Researcher: How does a binder grip a mostly helical surface where leucines and an isoleucine lie among histidines, lysines and a glutamate? It has to cover the greasy side chains while satisfying their polar neighbours.

The target is a DUF559 domain-containing protein: MSQLEMLLLHHIRALKLEVPVSEYRFHETRRWRFDFAYPDLQLAIEVEGGTWSNGRHNRAKGYEADCEKYNTAALRGWTVLRFTGDMIKKGLAIQMIEEALRD

The starting design is a 75-residue minibinder: DEVEEVFRLLLRMLREDGEPSGEFQAYLSADESDAERVARLLAREGYDAEPRTRRSPRTGEVEAFLQDIRLAARR

Backbone model:
Amino acid sequence: MSQLEMLLLHHIRALKLEVPVSEYRFHETRRWRFDFAYPDLQLAIEVEGGTWSNGRHNRAKGYEADCEKYNTAALRGWTVLRFTGDMIKKGLAIQMIEEALRD
Amino acid sequence: DEVEEVFRLLLRMLREDGEPSGEFQAYLSADESDAERVARLLAREGYDAEPRTRRSPRTGEVEAFLQDIRLAARR
Repeated sequence: MSQLEMLLLHHIRALKLEVPVSEYRFHETRRWRFDFAYPDLQLAIEVEGGTWSNGRHNRAKGYEADCEKYNTAALRGWTVLRFTGDMIKKGLAIQMIEEALRD
Repeated sequence: DEVEEVFRLLLRMLREDGEPSGEFQAYLSADESDAERVARLLAREGYDAEPRTRRSPRTGEVEAFLQDIRLAARR
């Protein structure tokens, strides 16, 4: 679990929100995992750990694989929230998670 | 114990990421004394943070957090 994931989980616990399942597998055969999930709500949380860099982390194949994963999740009824490290550090990520869990 | 865990996490992030972009905060427990304690631990390592509280818009309960976690000003 990355430092950003640990911080976000700590925020969830600190605000006494429902604790999600970590590293949740949503597909029967593909090794796709959500960083966090609330399966009964079909709500997933993805922490974007790496920054986009000009070519090292954004090769076309990696981007296509991400699209396939997230489109498949959407077709299966998942709401996927994606947060950058800055969104987590600024408290925006936990605010949006609070909002998603309220309803 | 949880205070120590969150302190070590924050310290590791600060050392690896360098200067944060100016808005770094962390929610802790509902206990303001825990936020003050983490702020003091960070200060010993050269980092400033402002312990704060807010009321949860969801529950009305007090939530403690550290605001403006950053490298301490030099003297």

Modeller: Every structure and outcome here is inferred from computational prediction, and none is measured. From the binder's first helix, Val6, Leu9 and Met13 together cover target Gln3, Met6, Leu7 and His10. In the following loop, Asp17, Phe24 and Gln25 engage target Lys89. Tyr27, on the binder's first strand, lies against target His11, Leu15 and Ile94, with backbone hydrogen bonds to target His10 and His11. Each step mutates the incumbent, the best binder so far, and is judged against it.

Researcher: Is the Val6Leu+Arg12Ser variant predicted to bind the target worse?

Modeller: No, better, and it becomes the incumbent. Both mutations sit in the first helix. Leu6 keeps valine's contact with target His10, while Ser12 hydrogen-bonds to target Gln3, which arginine only rested against. Leucine's longer reach or the new bond could be responsible.

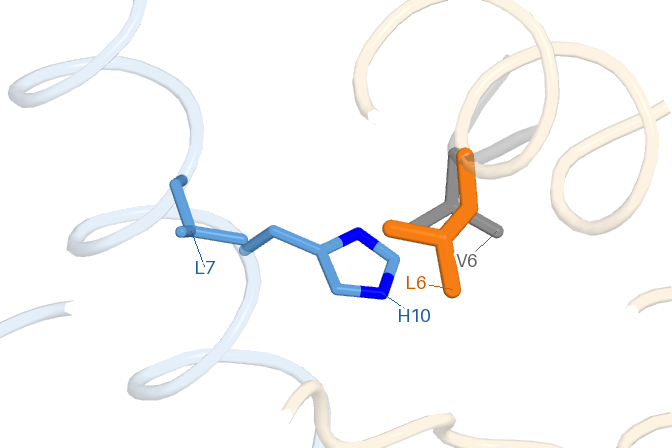
Val6Leu, with the old side chain gray, the new one orange, and target Leu7 and His10 blue. Each close-up shows one of several predicted models, with close polar atoms joined by dashes; a bond that most other predictions lack is treated as absent in the text.

Researcher: Is predicted binding gained or reduced with Tyr27Gly+Arg58Ala?

Modeller: Greatly reduced. Gly27 only grazes target His11, losing tyrosine's packing and backbone bonds. In a binder loop, Arg58 bonded to the backbone of target Leu15 and touched target Leu17; alanine meets target Glu98 instead. Removing the ring probably uncovers the hydrophobic patch, though both losses may count.

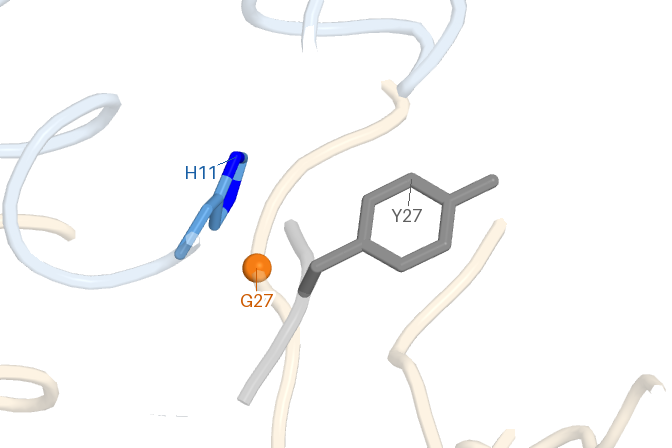
Tyr27Gly near target His11, with the old binder laid onto the new pose.

Researcher: Going by the predictions, would I regret ordering Ser12Gln+Pro57Asp?

Modeller: Probably; modelled binding gets worse. Gln12 still touches target Gln3 but lacks serine's hydrogen bond, perhaps because its polar group sits too far out. Binder loop position 57 has no stable target contact either way, although losing proline could loosen the loop.

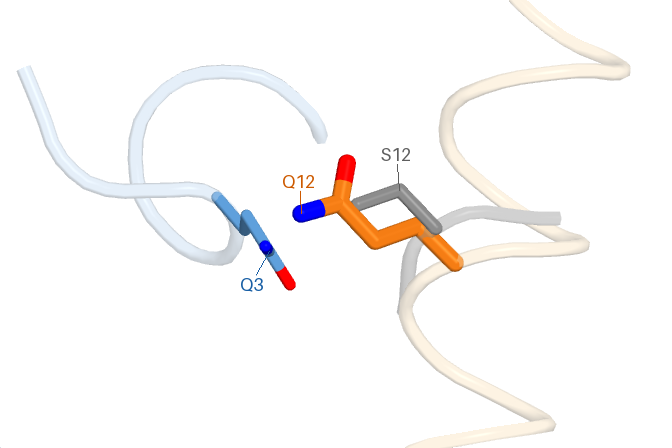
Ser12Gln beside target Gln3.

Researcher: Claim: Leu14Ile+Tyr27Glu is a better predicted binder than the incumbent. Agree or disagree?

Modeller: Disagree; it is predicted to bind far worse. The binder cannot be placed reliably, so its new contacts are unknown. Leu14, in its first helix, had no lasting target contact, whereas Tyr27 covered target Leu15 and Ile94, plausibly poor company for a charged glutamate.

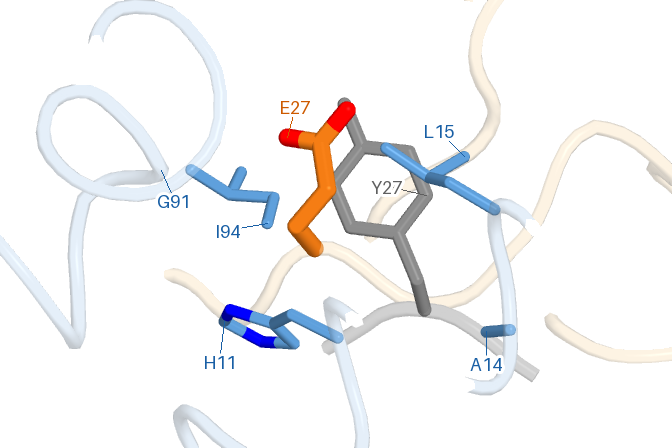
Tyr27Glu with target His11, Leu15 and Ile94.

Researcher: Explain whether Gly18Ser+Glu61His gains or loses computed affinity.

Modeller: Neither; computed affinity is about the same, so the incumbent stays. Binder positions 18, in a loop, and 61, on the third strand, make no persistent target contact before or after. The starting salt bridge from Glu61 to target Lys16 is already absent in the incumbent.

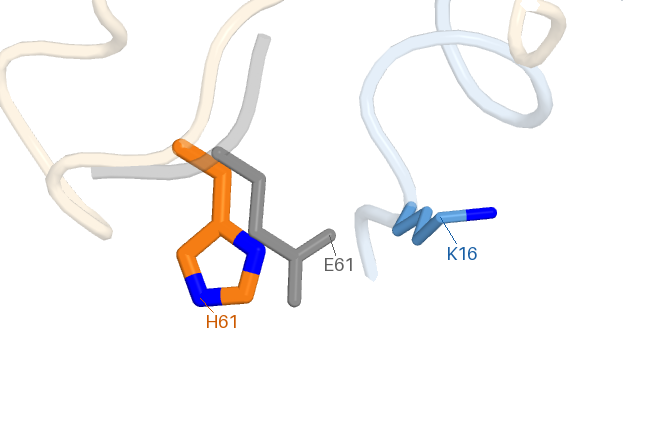
Glu61His with target Lys16.

Researcher: Should we expect Leu10Pro+Glu23Arg to bind worse?

Modeller: Yes, the prediction is far worse, with no trustworthy placement. Binder Leu10 only brushed target Leu7, and loop residue Glu23 only brushed target Lys89 and Lys90. Proline may disrupt the first helix, while arginine would bring positive charge toward those lysines.

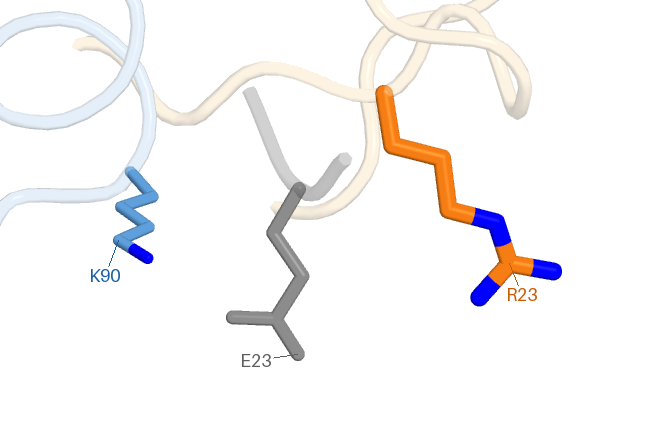
Glu23Arg near target Lys90, with the variant laid onto the earlier design's pose.

Researcher: With Gln25Arg+Leu28Ser, is modelled binding gained or reduced?

Modeller: Sharply reduced. Gln25 paired its backbone with that of target Lys89; Arg25 instead bonds to the backbone of target Lys90 and touches target Gly91. On the first strand, Ser28 gives up leucine's faint contacts with target His10 and Ala14. Binder Tyr27 also loses its bond to target His11, suggesting that the segment shifts.

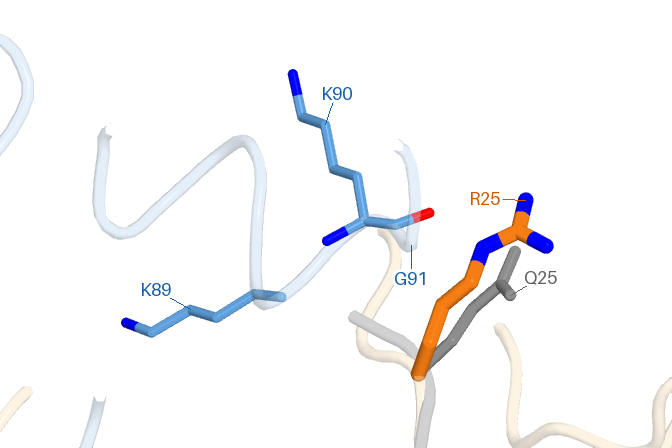
Gln25Arg with target Lys89, Lys90 and Gly91.

Researcher: Is Met13Trp+Arg54Asn an order I'd regret?

Modeller: Probably; predicted binding gets much worse, and the complex has no dependable arrangement. Met13 fitted against target Gln3 and Leu7, where a rigid tryptophan may be too bulky. Arg54, on the second strand, formed a salt bridge with target Glu98 that neutral asparagine cannot reproduce.

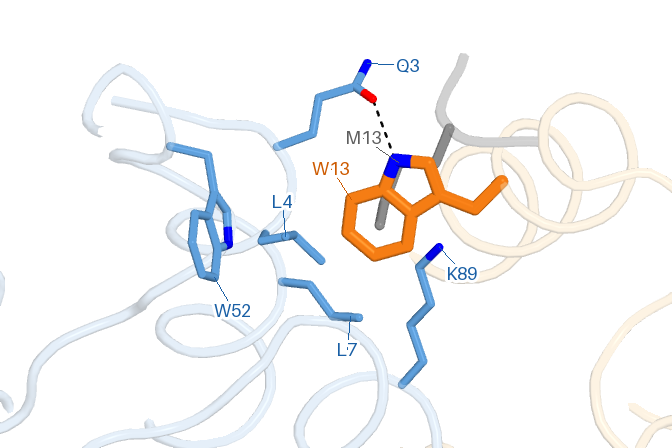
Met13Trp with target Gln3, Leu4, Leu7 and Trp52.

Researcher: Claim: Glu16Tyr+Phe24Tyr beats the incumbent in predicted binding. Agree?

Modeller: Disagree; it comes out far worse. In the first helix, Tyr16 loses glutamate's marginal contact with target Gln3, while Tyr24 leans on target Lys89 as phenylalanine did. The backbone bond to target His11 moves from binder Tyr27 to Gln25. That hints at altered seating, but hardly explains so large a drop.

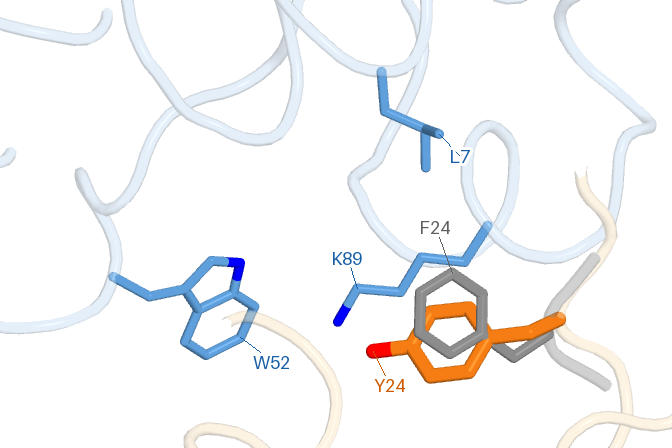
Phe24Tyr with target Leu7, Trp52 and Lys89.

Researcher: Does Tyr27Pro+Glu63Gln gain or lose expected affinity, and why?

Modeller: It is expected to lose a great deal. Pro27 touches target His11 but abandons target Leu15 and Ile94, and the backbone bonds disappear; proline has neither an aromatic ring nor a backbone NH. Gln63, on the third strand, keeps glutamate's contact with target Leu15, while binder Arg58 loses its bond to that residue.

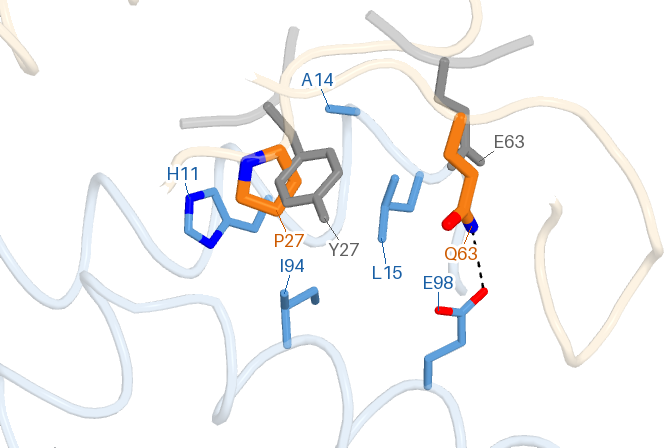
Tyr27Pro+Glu63Gln with target His11, Leu15, Ile94 and Glu98.

Researcher: Is Leu6Phe+Ser21Asn going to bind worse, as modelled?

Modeller: Yes, worse. Phe6 reaches target Leu7 as well as His10, and binder loop position 21 remains without a steady partner. Binder Met13 and Glu23 pick up target Leu4 and Lys90 respectively, but Tyr27 loses its bond to target His10. The larger ring may add contact at the expense of fit.

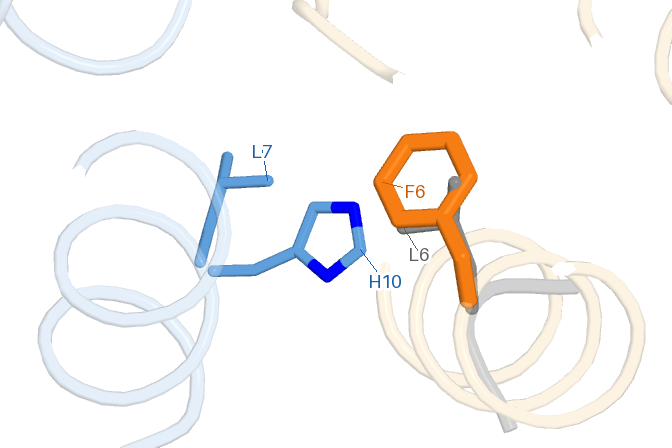
Leu6Phe beside target Leu7 and His10.

Researcher: Is computed binding gained or reduced with Tyr27Asn+Glu61Asp?

Modeller: Heavily reduced. Asn27 holds on to target His11 and Ile94, but loses target Leu15 and the bond to target His10. Binder Arg58 also releases target Leu15, while position 61 stays unengaged. A small polar amide seems a poor substitute for the broad ring.

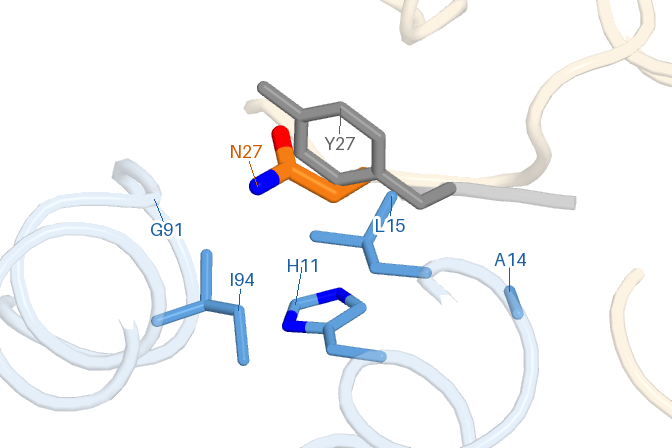
Tyr27Asn with target His11, Leu15 and Ile94.

Researcher: Binding-wise, would I regret Leu6Asn+Met13Leu?

Modeller: Probably; predicted binding is far weaker. Asn6 adds a hydrogen bond to target His10, while binder Tyr27 loses its own. Leu13 touches target Gln3 and Leu7 just as methionine did. Lost hydrophobic surface at 6 or branching at 13 could matter; the contacts don't settle it.

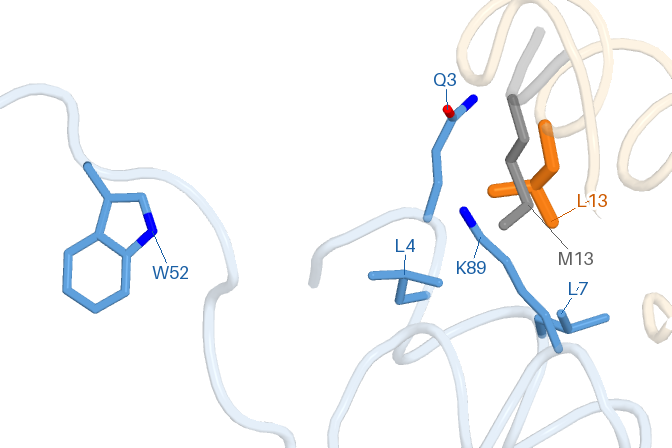
Met13Leu with target Gln3, Leu4 and Leu7.

Researcher: Claim: Ser12Gln+Glu63Asp improves on the incumbent. Agree or disagree?

Modeller: Disagree; it is predicted to bind worse. Gln12 again forfeits the hydrogen bond to target Gln3. The shorter Asp63 leaves target Leu15 and sits near target Glu98, where like charges probably repel. Binder Arg54 now touches target Leu15, but Arg58 loses its bond there.

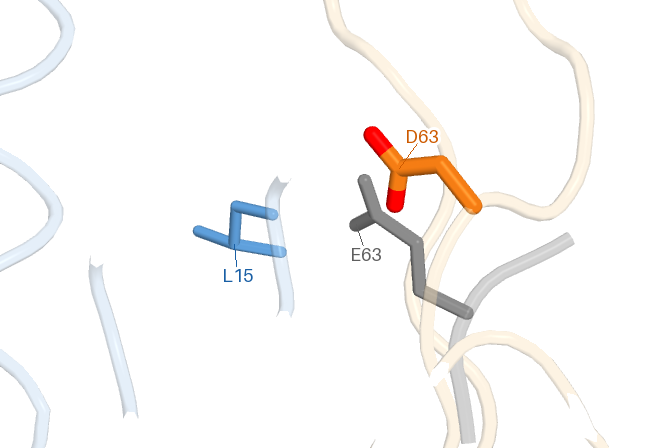
Glu63Asp with target Leu15.

Researcher: Explain whether Leu28Ile+Glu63Gln gains or loses affinity.

Modeller: It gains predicted affinity, and both mutations join the incumbent. Gln63 stays against target Leu15 and adds a hydrogen bond to target Glu98; an amide can donate where a carboxylate would repel. Ile28 skims target Ala14 but no longer His10, and binder Tyr27 loses its bond to that histidine. Glutamine offers the clearer explanation, though its effect is not isolated.

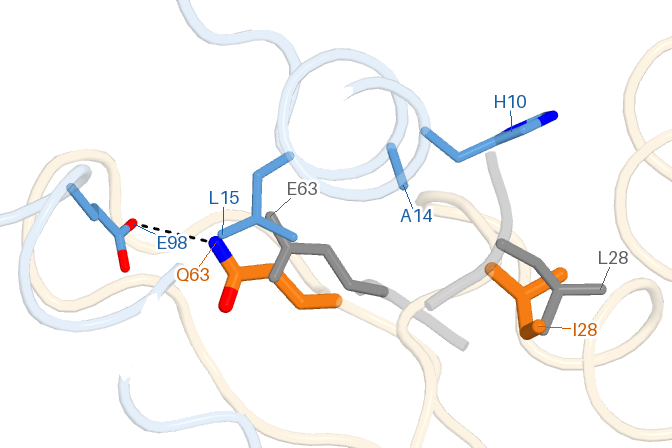
Leu28Ile+Glu63Gln with target His10, Ala14, Leu15 and Glu98.

Researcher: Is Phe24Met+Tyr27Ile predicted to bind worse than this new incumbent?

Modeller: Yes, far worse. Met24 scarcely reaches target Lys89, where phenylalanine rested, while Ile27 keeps tyrosine's partners. Binder Gln25 loses target Gly91, although Met13 gains target Leu4 and the Pro57 backbone bonds to target Arg102. Flat aromatic faces may provide a fit that these replacements cannot.

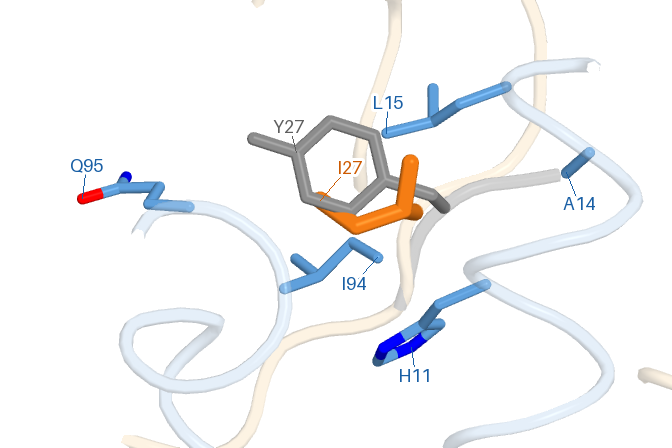
Tyr27Ile with target His11, Leu15 and Ile94.

Researcher: Is expected binding gained or reduced with Met13Leu+Tyr27Ile?

Modeller: Reduced by a wide margin. Leu13 adds target Leu4 to methionine's partners. Ile27 retains tyrosine's packing partners, but its backbone bond switches from target His11 to His10, and binder Gln25 again loses target Gly91. With so much retained, shape may matter more than which residues touch.

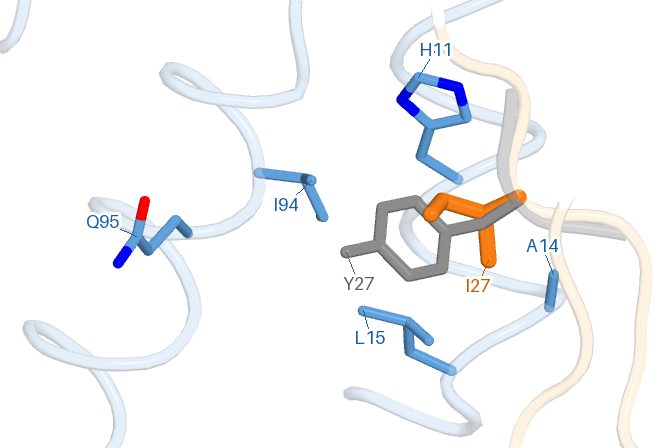
Tyr27Ile among target His11, Ala14, Leu15 and Ile94.

Researcher: Would I regret ordering Ala26Ser+Arg58Ala?

Modeller: Probably; computed binding falls steeply. On the first strand, Ala26 lightly touched target Leu7 and His11. Ser26 hydrogen-bonds to that histidine while binder Tyr27 loses its backbone bond to it, suggesting competition. Ala58 keeps arginine's contact with target Arg102, though the lost length and charge may also matter.

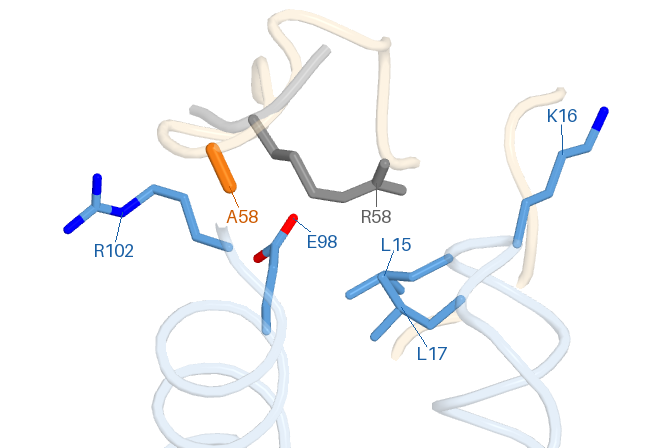
Arg58Ala with target Leu15, Glu98 and Arg102.

Researcher: Which design is best overall?

Modeller: The one carrying Val6Leu+Arg12Ser+Leu28Ile+Glu63Gln. It is predicted to bind far better than the start, with a confidently modelled interface.

Its sequence is: DEVEELFRLLLSMLREDGEPSGEFQAYISADESDAERVARLLAREGYDAEPRTRRSPRTGEVQAFLQDIRLAARR

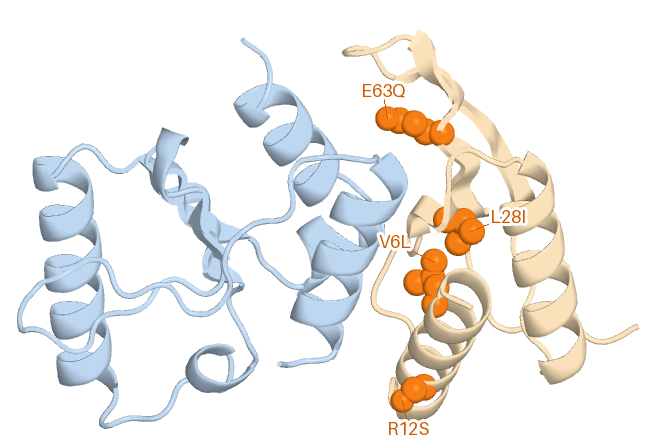
The final complex, with the target pale blue, the binder pale orange, and side chains that differ from the start as orange spheres.

Researcher: So what does this target want from a binder?

Modeller: The mutations come in pairs, so preferences at single positions are inferences. Most consistently, the predictions favor binder Tyr27 over target His11, Leu15 and Ile94, with its backbone bonded to that histidine. Every variant replacing it fares far worse, even with hydrophobic isoleucine.

Along the binder's first helix, they favor a medium hydrophobic Leu6 against target His10, Leu9 and flexible Met13 over target Leu7, and a small Ser12 bonding to target Gln3. Around target Lys89, the best design keeps Asp17's salt bridge, Phe24's ring and Gln25's backbone bond. Target Glu98 appears to suit a positive charge and neutral donors, supplied by binder Arg54, Ser56 and Gln63, with Arg58 best retained nearby.

The predictions argue against an acid at binder position 63, proline in the first helix, bulky rings at 6 or 13, and new polar groups that compete with the binder's backbone for the target's histidines.